Redesigning a nanobody against an Mrr restriction endonuclease domain

The starting design is a nanobody that sits against its target, a restriction endonuclease type IV Mrr domain-containing protein, mainly through CDR2, with help from CDR3 and the framework. The structures and binding effects described here are a prediction model's presumably reasonable estimates, and none has been measured.

Target sequence: MNRSLPESQEHQDLVSMMVRHFEKEGYTAINADIPGMTKPAIIYGTNRNHVPDLTAMKSSTFIILEAETSDTILDDHTTSQWSLFADAARKAGGEFHVVVPKGSRSVAEQRAANLGISIDTIWTPK

Starting nanobody: QVQLVESGGGLVQVGGSLRLSCVVSGSIPPNNMMGWYRQAPGKRREMVADIFYTGFTMYAGSVKGRFTISRDNAKKTSYLQMNNVKPEDTGVYYCRLTQSLDYWGQGTQVTVSS

The predicted pose of the binder on its target:
């Protein structure tokens, strides 16, 4: 199975921002798919497998988080990832989060609604 | 005081099977993640499998389809069934329990011989 496309610098910056935020807020077991960190565990799906951008624990809650840039929110690849990760989070008793650039919150909300999935938290930079 | 005690390690032939157990003693919140990690000589400790209190599991690609993690919440025990073992499975296997804090066992040696 082919891996996803190479991640942009903007995408990596969003993931790095969330790592720093989760560290500051006391999340534990933080794994991130960025240079210098331990990658999150692969999540197996029926059609495609995906590695989350970030996983962590907040107390007893497992967090799966994906970063999207404004130009990737509507991609078919994003559909596959969000569907798989939202389902995995539910099965783990955890939460699915997304981080998007400032100004992209409503597009992400609408995409999730169109896909029929729940995002527990949408993060944006200040 | 929470303690994790592994058992079941030892010598196993290539292609064989071994079952590891980890018992948690002490008082812990029930909503936790248990896992198995391993460390080969000269390598970093790596994830092998995780199991959530809900029963949801995750596996390292190198063991998917060969190893099975399970748990018995009433006994506060996790199990790692290792089938079709390979030489690269050799290492010290650590039980992990995580929630807001990480707890680790002292490890049990698994050695795969040809």

Residues are numbered sequentially along each chain, not by an antibody scheme. In CDR2, Phe52 rests on target Phe62 and Ala92, while Phe56 lies across the target helix at Ala88, Lys91 and Ala92. Between them, Thr54 touches target Ala92 and hydrogen bonds to the backbone of target Lys91. Nanobody Met58 covers target Ala41, Ile43 and Phe62, and framework residues Met47 and Lys64 meet target Ala41 and Tyr44, respectively. In CDR3, Gln99 leans on target Ser60 and hydrogen bonds through its backbone to target Thr28.

Each round changes the template, meaning the best design so far, and is judged against it.

1. T54N+Q99N is expected to reduce affinity sharply. Both asparagines keep the old hydrogen bonds, to target Lys91 and Thr28, but lose the packing on target Ala92 and Ser60, and nanobody Phe56 leaves target Ala88. New contacts with target Met57, Ala29 and Thr28 do not compensate. Lost packing is a plausible cause, though the two changes cannot be separated.

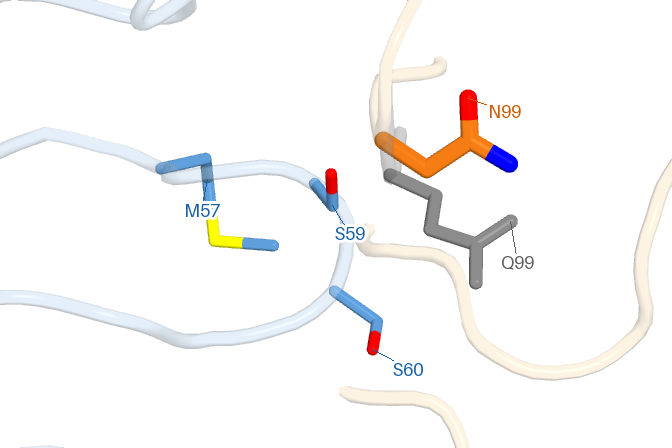
Q99N beside target Met57, Ser59 and Ser60, with the old side chain gray, the new one orange and target residues blue. Only one of the repeated predictions is pictured each time, with dashes for its possible hydrogen bonds; only those that persist from model to model count as bonds in the text.

2. T54M is predicted to be severely damaging. The model can no longer place the nanobody with confidence. Threonine offers a hydroxyl to the target Lys91 backbone while fitting against Ala92; methionine has no hydroxyl and is probably too long for this spot.

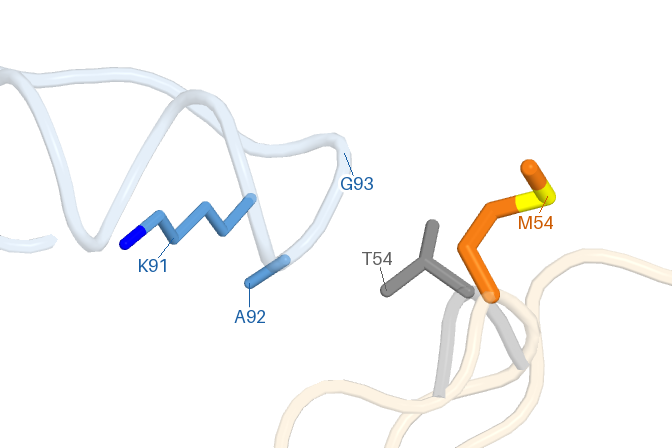
T54M laid onto the template's pose, near target Lys91, Ala92 and Gly93.

3. Y59K is predicted to destabilize the complex. Tyrosine and lysine alike only graze target Ile42 and Tyr44, and nanobody Met33 actually gains contact with target Met57, so the contacts do not explain the loss.

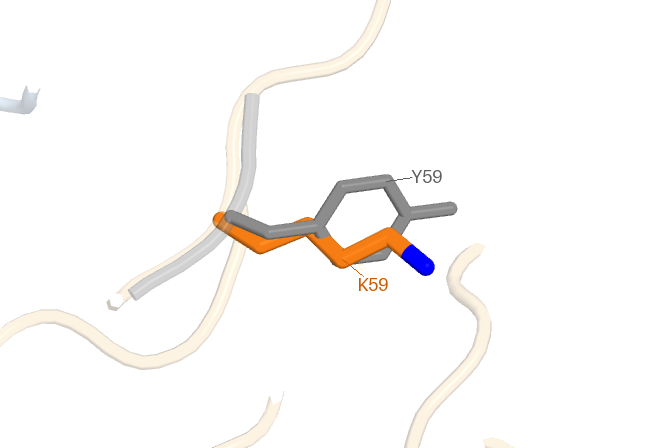
Y59K, with no target residue close enough to be drawn.

4. M58L is expected to enhance affinity and becomes the template. Methionine reaches target Ala41, Ile43 and Phe62, whereas leucine in this model packs only on Ala41, so added contact is not the reason. A compact, less flexible hydrophobic side chain may simply settle more easily on this nonpolar patch.

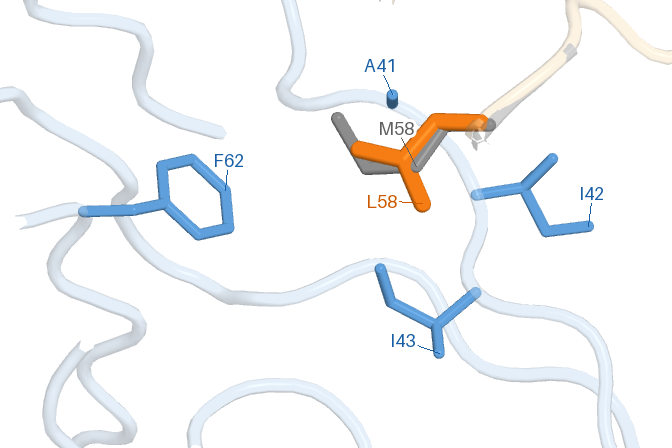
M58L among target Ala41, Ile42, Ile43 and Phe62.

5. Y53E+L58F is predicted to destabilize the complex badly, leaving no reliable pose. In the template, Tyr53 brushes target Ala92 and Gly93, and Leu58 rests on target Ala41. Glutamate brings a charge near an uncharged surface, and phenylalanine may crowd the leucine's patch; either could be responsible.

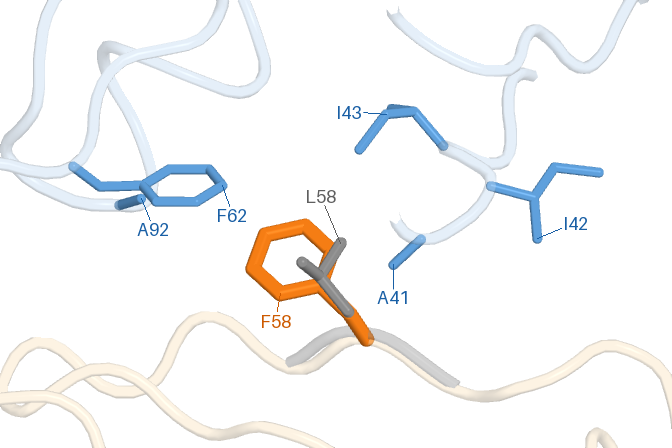
L58F overlaid on the template's pose, with target Ala41, Ile42, Ile43, Phe62 and Ala92.

6. With T54I, a large drop in affinity is expected. Again the docking becomes uncertain. Isoleucine keeps threonine's branched shape but is larger and cannot hydrogen bond to the target Lys91 backbone. Taken with methionine and, less cleanly, asparagine, this suggests the site needs both the hydroxyl and threonine's close fit on target Ala92.

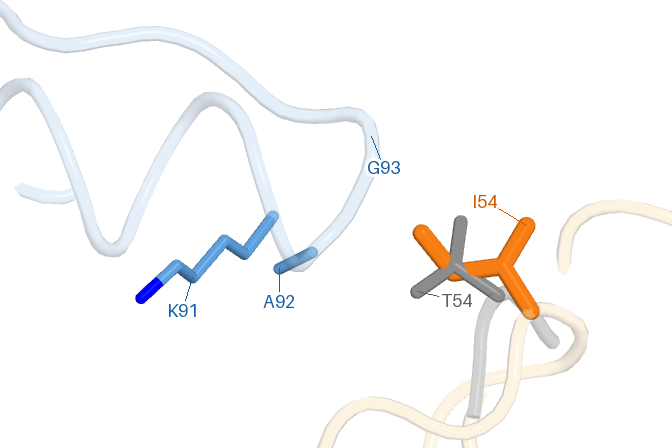
T54I placed on the template's pose, beside target Lys91, Ala92 and Gly93.

7. Y59S is predicted to be damaging. Serine stays at the fringe of target Ile42 and Tyr44, as tyrosine does, and nanobody Asn31 gains a backbone hydrogen bond to target Ser60. Since lysine also fares worse here, the aromatic ring may support the nanobody's own structure, something the interface contacts cannot show.

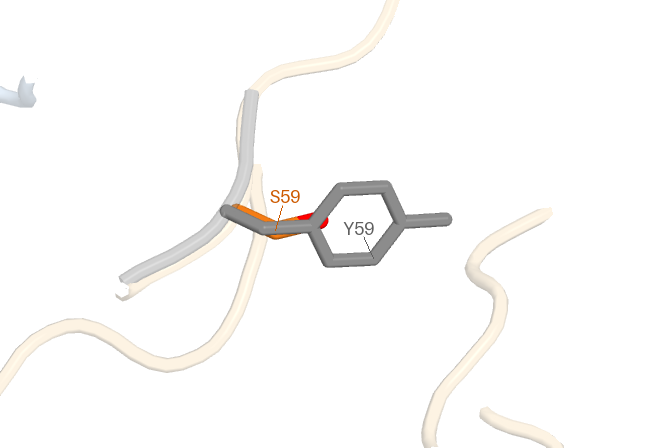
Y59S, shown without target residues because none lies near enough.

8. F56L+Q99P is expected to reduce affinity greatly. No dependable binding mode emerges. Leucine offers less surface than Phe56 spreads over target Ala88, Lys91 and Ala92. Proline constrains CDR3 and lacks a backbone NH, which could upset the bond from position 99 to target Thr28. Neither change can be singled out.

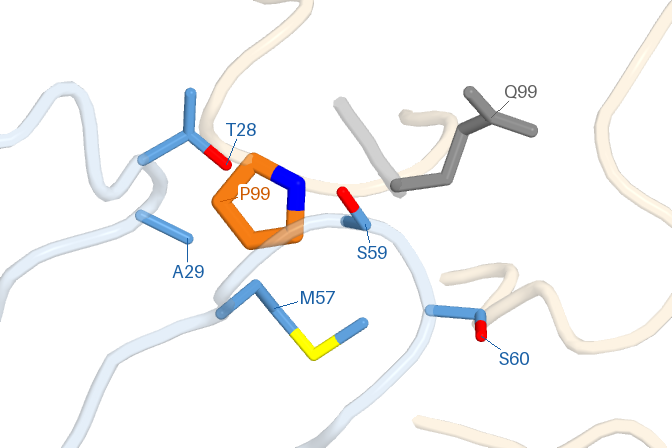
Q99P superimposed on the template's pose, near target Thr28, Ala29, Met57, Ser59 and Ser60.

9. For F52L, the prediction is a less stable complex. Leucine still packs on target Phe62 and Ala92, but its neighbours suffer: Thr54 loses target Lys91 and Ala92, and Phe56 loses target Ala88. New contacts from nanobody Arg44 to target Gly36 and from Leu58 to target Phe62 hint at a shifted pose. The ring probably holds CDR2 in register on the helix.

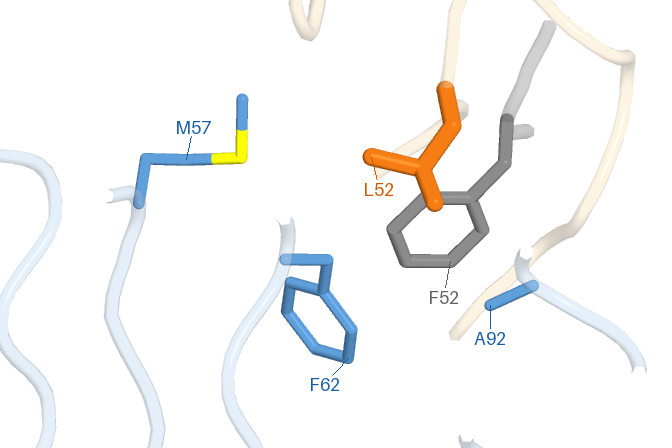
F52L with target Met57, Phe62 and Ala92.

10. Y53H+Q99Y is predicted to be advantageous, and both changes enter the template. His53 stays peripheral, skimming target Ala92. Tyr99 keeps the backbone bond to target Thr28 and packs on target Ser60, which Gln99 no longer does in the Leu58 design. Nanobody Asn31 also gains a backbone bond to target Ser60, and Ser100 packs on target Ser59. A better-seated CDR3 is an attractive explanation, but neither change is tested alone.

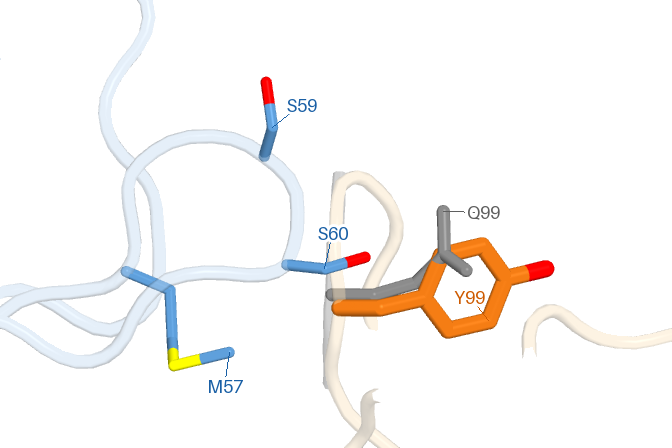
Q99Y next to target Met57, Ser59 and Ser60.

11. P29W is predicted to destabilize the complex strongly. Pro29 in CDR1 hardly reaches target Ser60, and tryptophan finds no lasting contact. Meanwhile the backbone hydrogen bonds from Asn31 to target Ser60, Tyr99 to target Thr28 and Ser100 to target Ser59 disappear. Proline probably shapes CDR1 in a way that also supports CDR3.

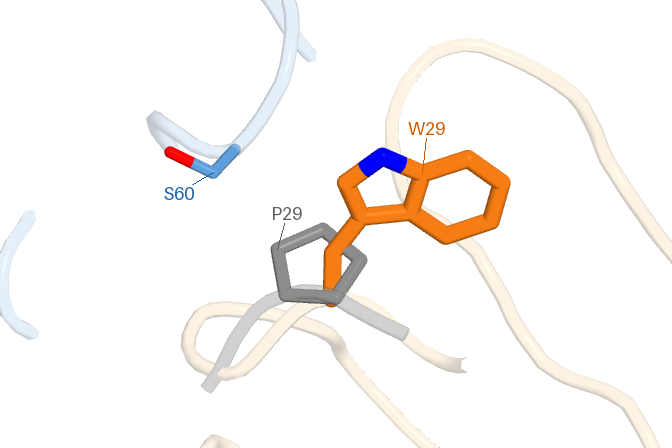
P29W near target Ser60.

12. T98V is expected to enhance affinity and is carried forward in the template. Both residues pack on target Met57. Valine has nearly the same shape, with a methyl replacing the hydroxyl, which likely suits the nonpolar methionine better. Unlike Thr54, this threonine has no hydrogen bond to the target to give up in the template.

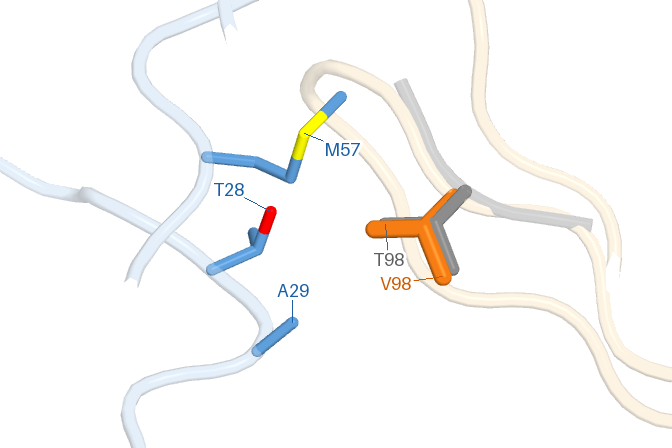
T98V with target Thr28, Ala29 and Met57.

13. N31R+S100D is predicted to be tolerated, without a clear gain, so the template stands. Arg31 trades the bond to target Ser60 for one to the target Gly93 backbone. Asp100 still packs on target Ser59, and replaces serine's backbone pairing there with bonds to target Thr28 and the Ser59 and Ser60 backbones. Nanobody Met47 gains target Ala41, but Leu58 loses a contact it has by now made with target Ile43, and Tyr99 loses target Thr28. The exchanges seem to cancel.

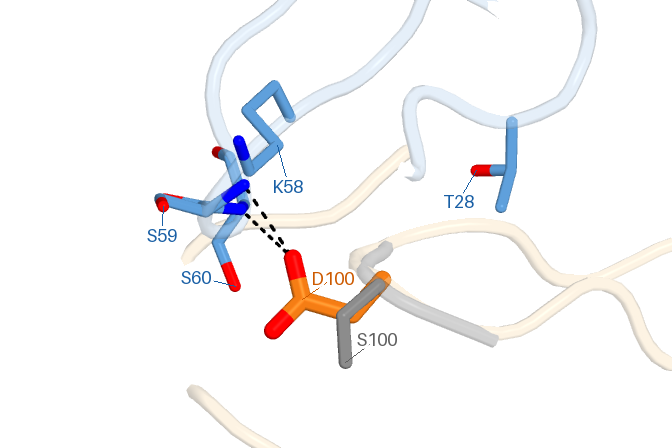
S100D among target Thr28, Lys58, Ser59 and Ser60.

14. N31R alone is expected to leave affinity about the same and is not kept. Arginine retains asparagine's backbone bond to target Ser60 and adds a bond to the target Gly93 backbone. That addition may only repay the cost of ordering and desolvating a long, charged side chain.

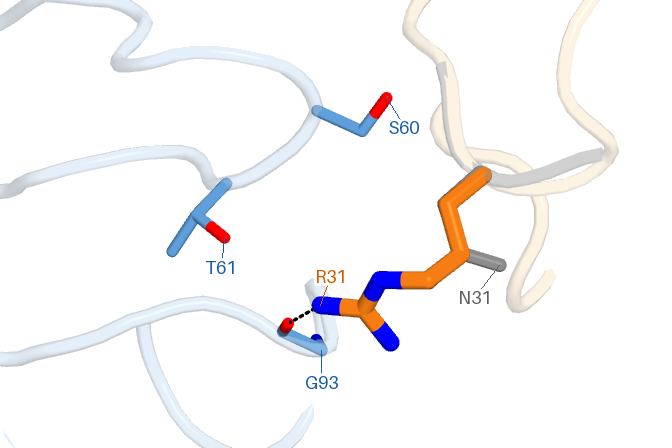
N31R near target Ser60, Thr61 and Gly93.

15. M33V+F56W is expected to reduce affinity. Val33 packs on target Met57, which Met33 scarcely touches, and Trp56 adds target Ile43 to phenylalanine's helix contacts. Nanobody Tyr59 also gains a backbone bond to target Tyr44. However, Leu58 leaves target Ala41, and Ser100 loses its hold on target Ser59. One or both changes may tilt the nanobody, improving local packing at a cost elsewhere.

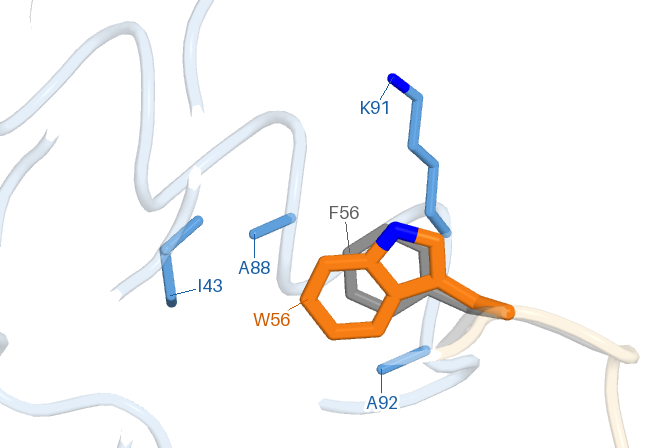
F56W against target Ile43, Ala88, Lys91 and Ala92.

16. R96V is predicted to be highly damaging. Arg96 only skirts target Ala29, and valine makes no stable contact. Yet Tyr99 gives up its bond to target Thr28 and its packing on target Ser60, pairing with the Ser60 backbone instead, and Asn31 loses its own bond to that serine. From the base of CDR3, arginine probably helps position the loop.

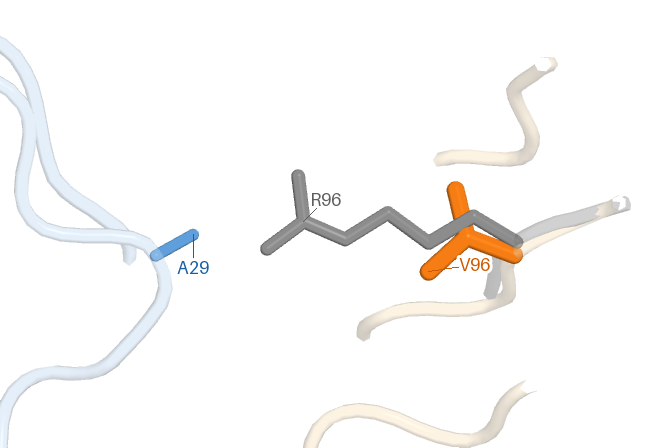
R96V beside target Ala29.

17. L101F is predicted to be tolerated but brings no advantage, and leucine stays. Either side chain makes only glancing contact with target Thr28. Nanobody Ser100 loses its packing on target Ser59 with little apparent consequence.

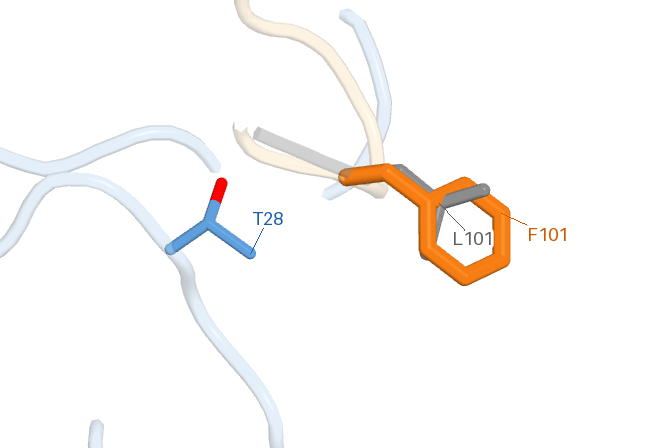
L101F near target Thr28.

The best design is the template from round 12, carrying Y53H+M58L+T98V+Q99Y. It is predicted to form a much more stable complex than the starting nanobody, and its interface is modelled with confidence.

Final nanobody: QVQLVESGGGLVQVGGSLRLSCVVSGSIPPNNMMGWYRQAPGKRREMVADIFHTGFTLYAGSVKGRFTISRDNAKKTSYLQMNNVKPEDTGVYYCRLVYSLDYWGQGTQVTVSS

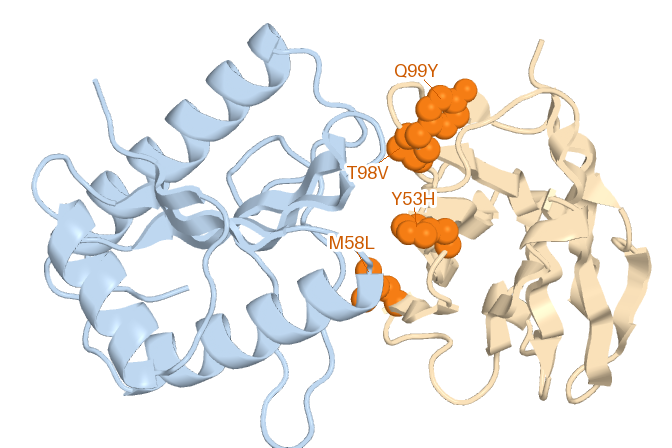
The final complex, with the target pale blue, the nanobody pale orange and side chains that differ from the start as orange spheres.

Against this target, the predictions favor well-fitted hydrophobic packing, located by hydrogen bonds involving backbone atoms. The target helix at Ala88, Lys91 and Ala92, with nearby Phe62, is best served by nanobody Phe52 and Phe56 flanking Thr54, whose small size and hydroxyl appear hard to replace. Moderately sized aliphatic residues suit the nonpolar patches: Leu58 on target Ala41 and Ile43, and Val98 on target Met57. Framework Lys64 rests on target Tyr44. At target Thr28, Ser59 and Ser60, the favored arrangement is backbone bonding from nanobody Asn31, Tyr99 and Ser100, with the tyrosine packed on Ser60, although its benefit is seen only together with His53.

The predictions argue against larger nonpolar residues at nanobody position 54, against shrinking Phe52, and against the tested replacements of Pro29, Tyr59 and Arg96, which matter despite minimal target contact. Glu53, Phe58, Leu56, Trp56, Val33, Asn99 and Pro99 remain suspect, but appear only in paired changes. Extra hydrogen bonds at positions 31 and 100, or more bulk at 101, bring no clear predicted gain, so a new contact is best judged by what it does to the rest of the interface.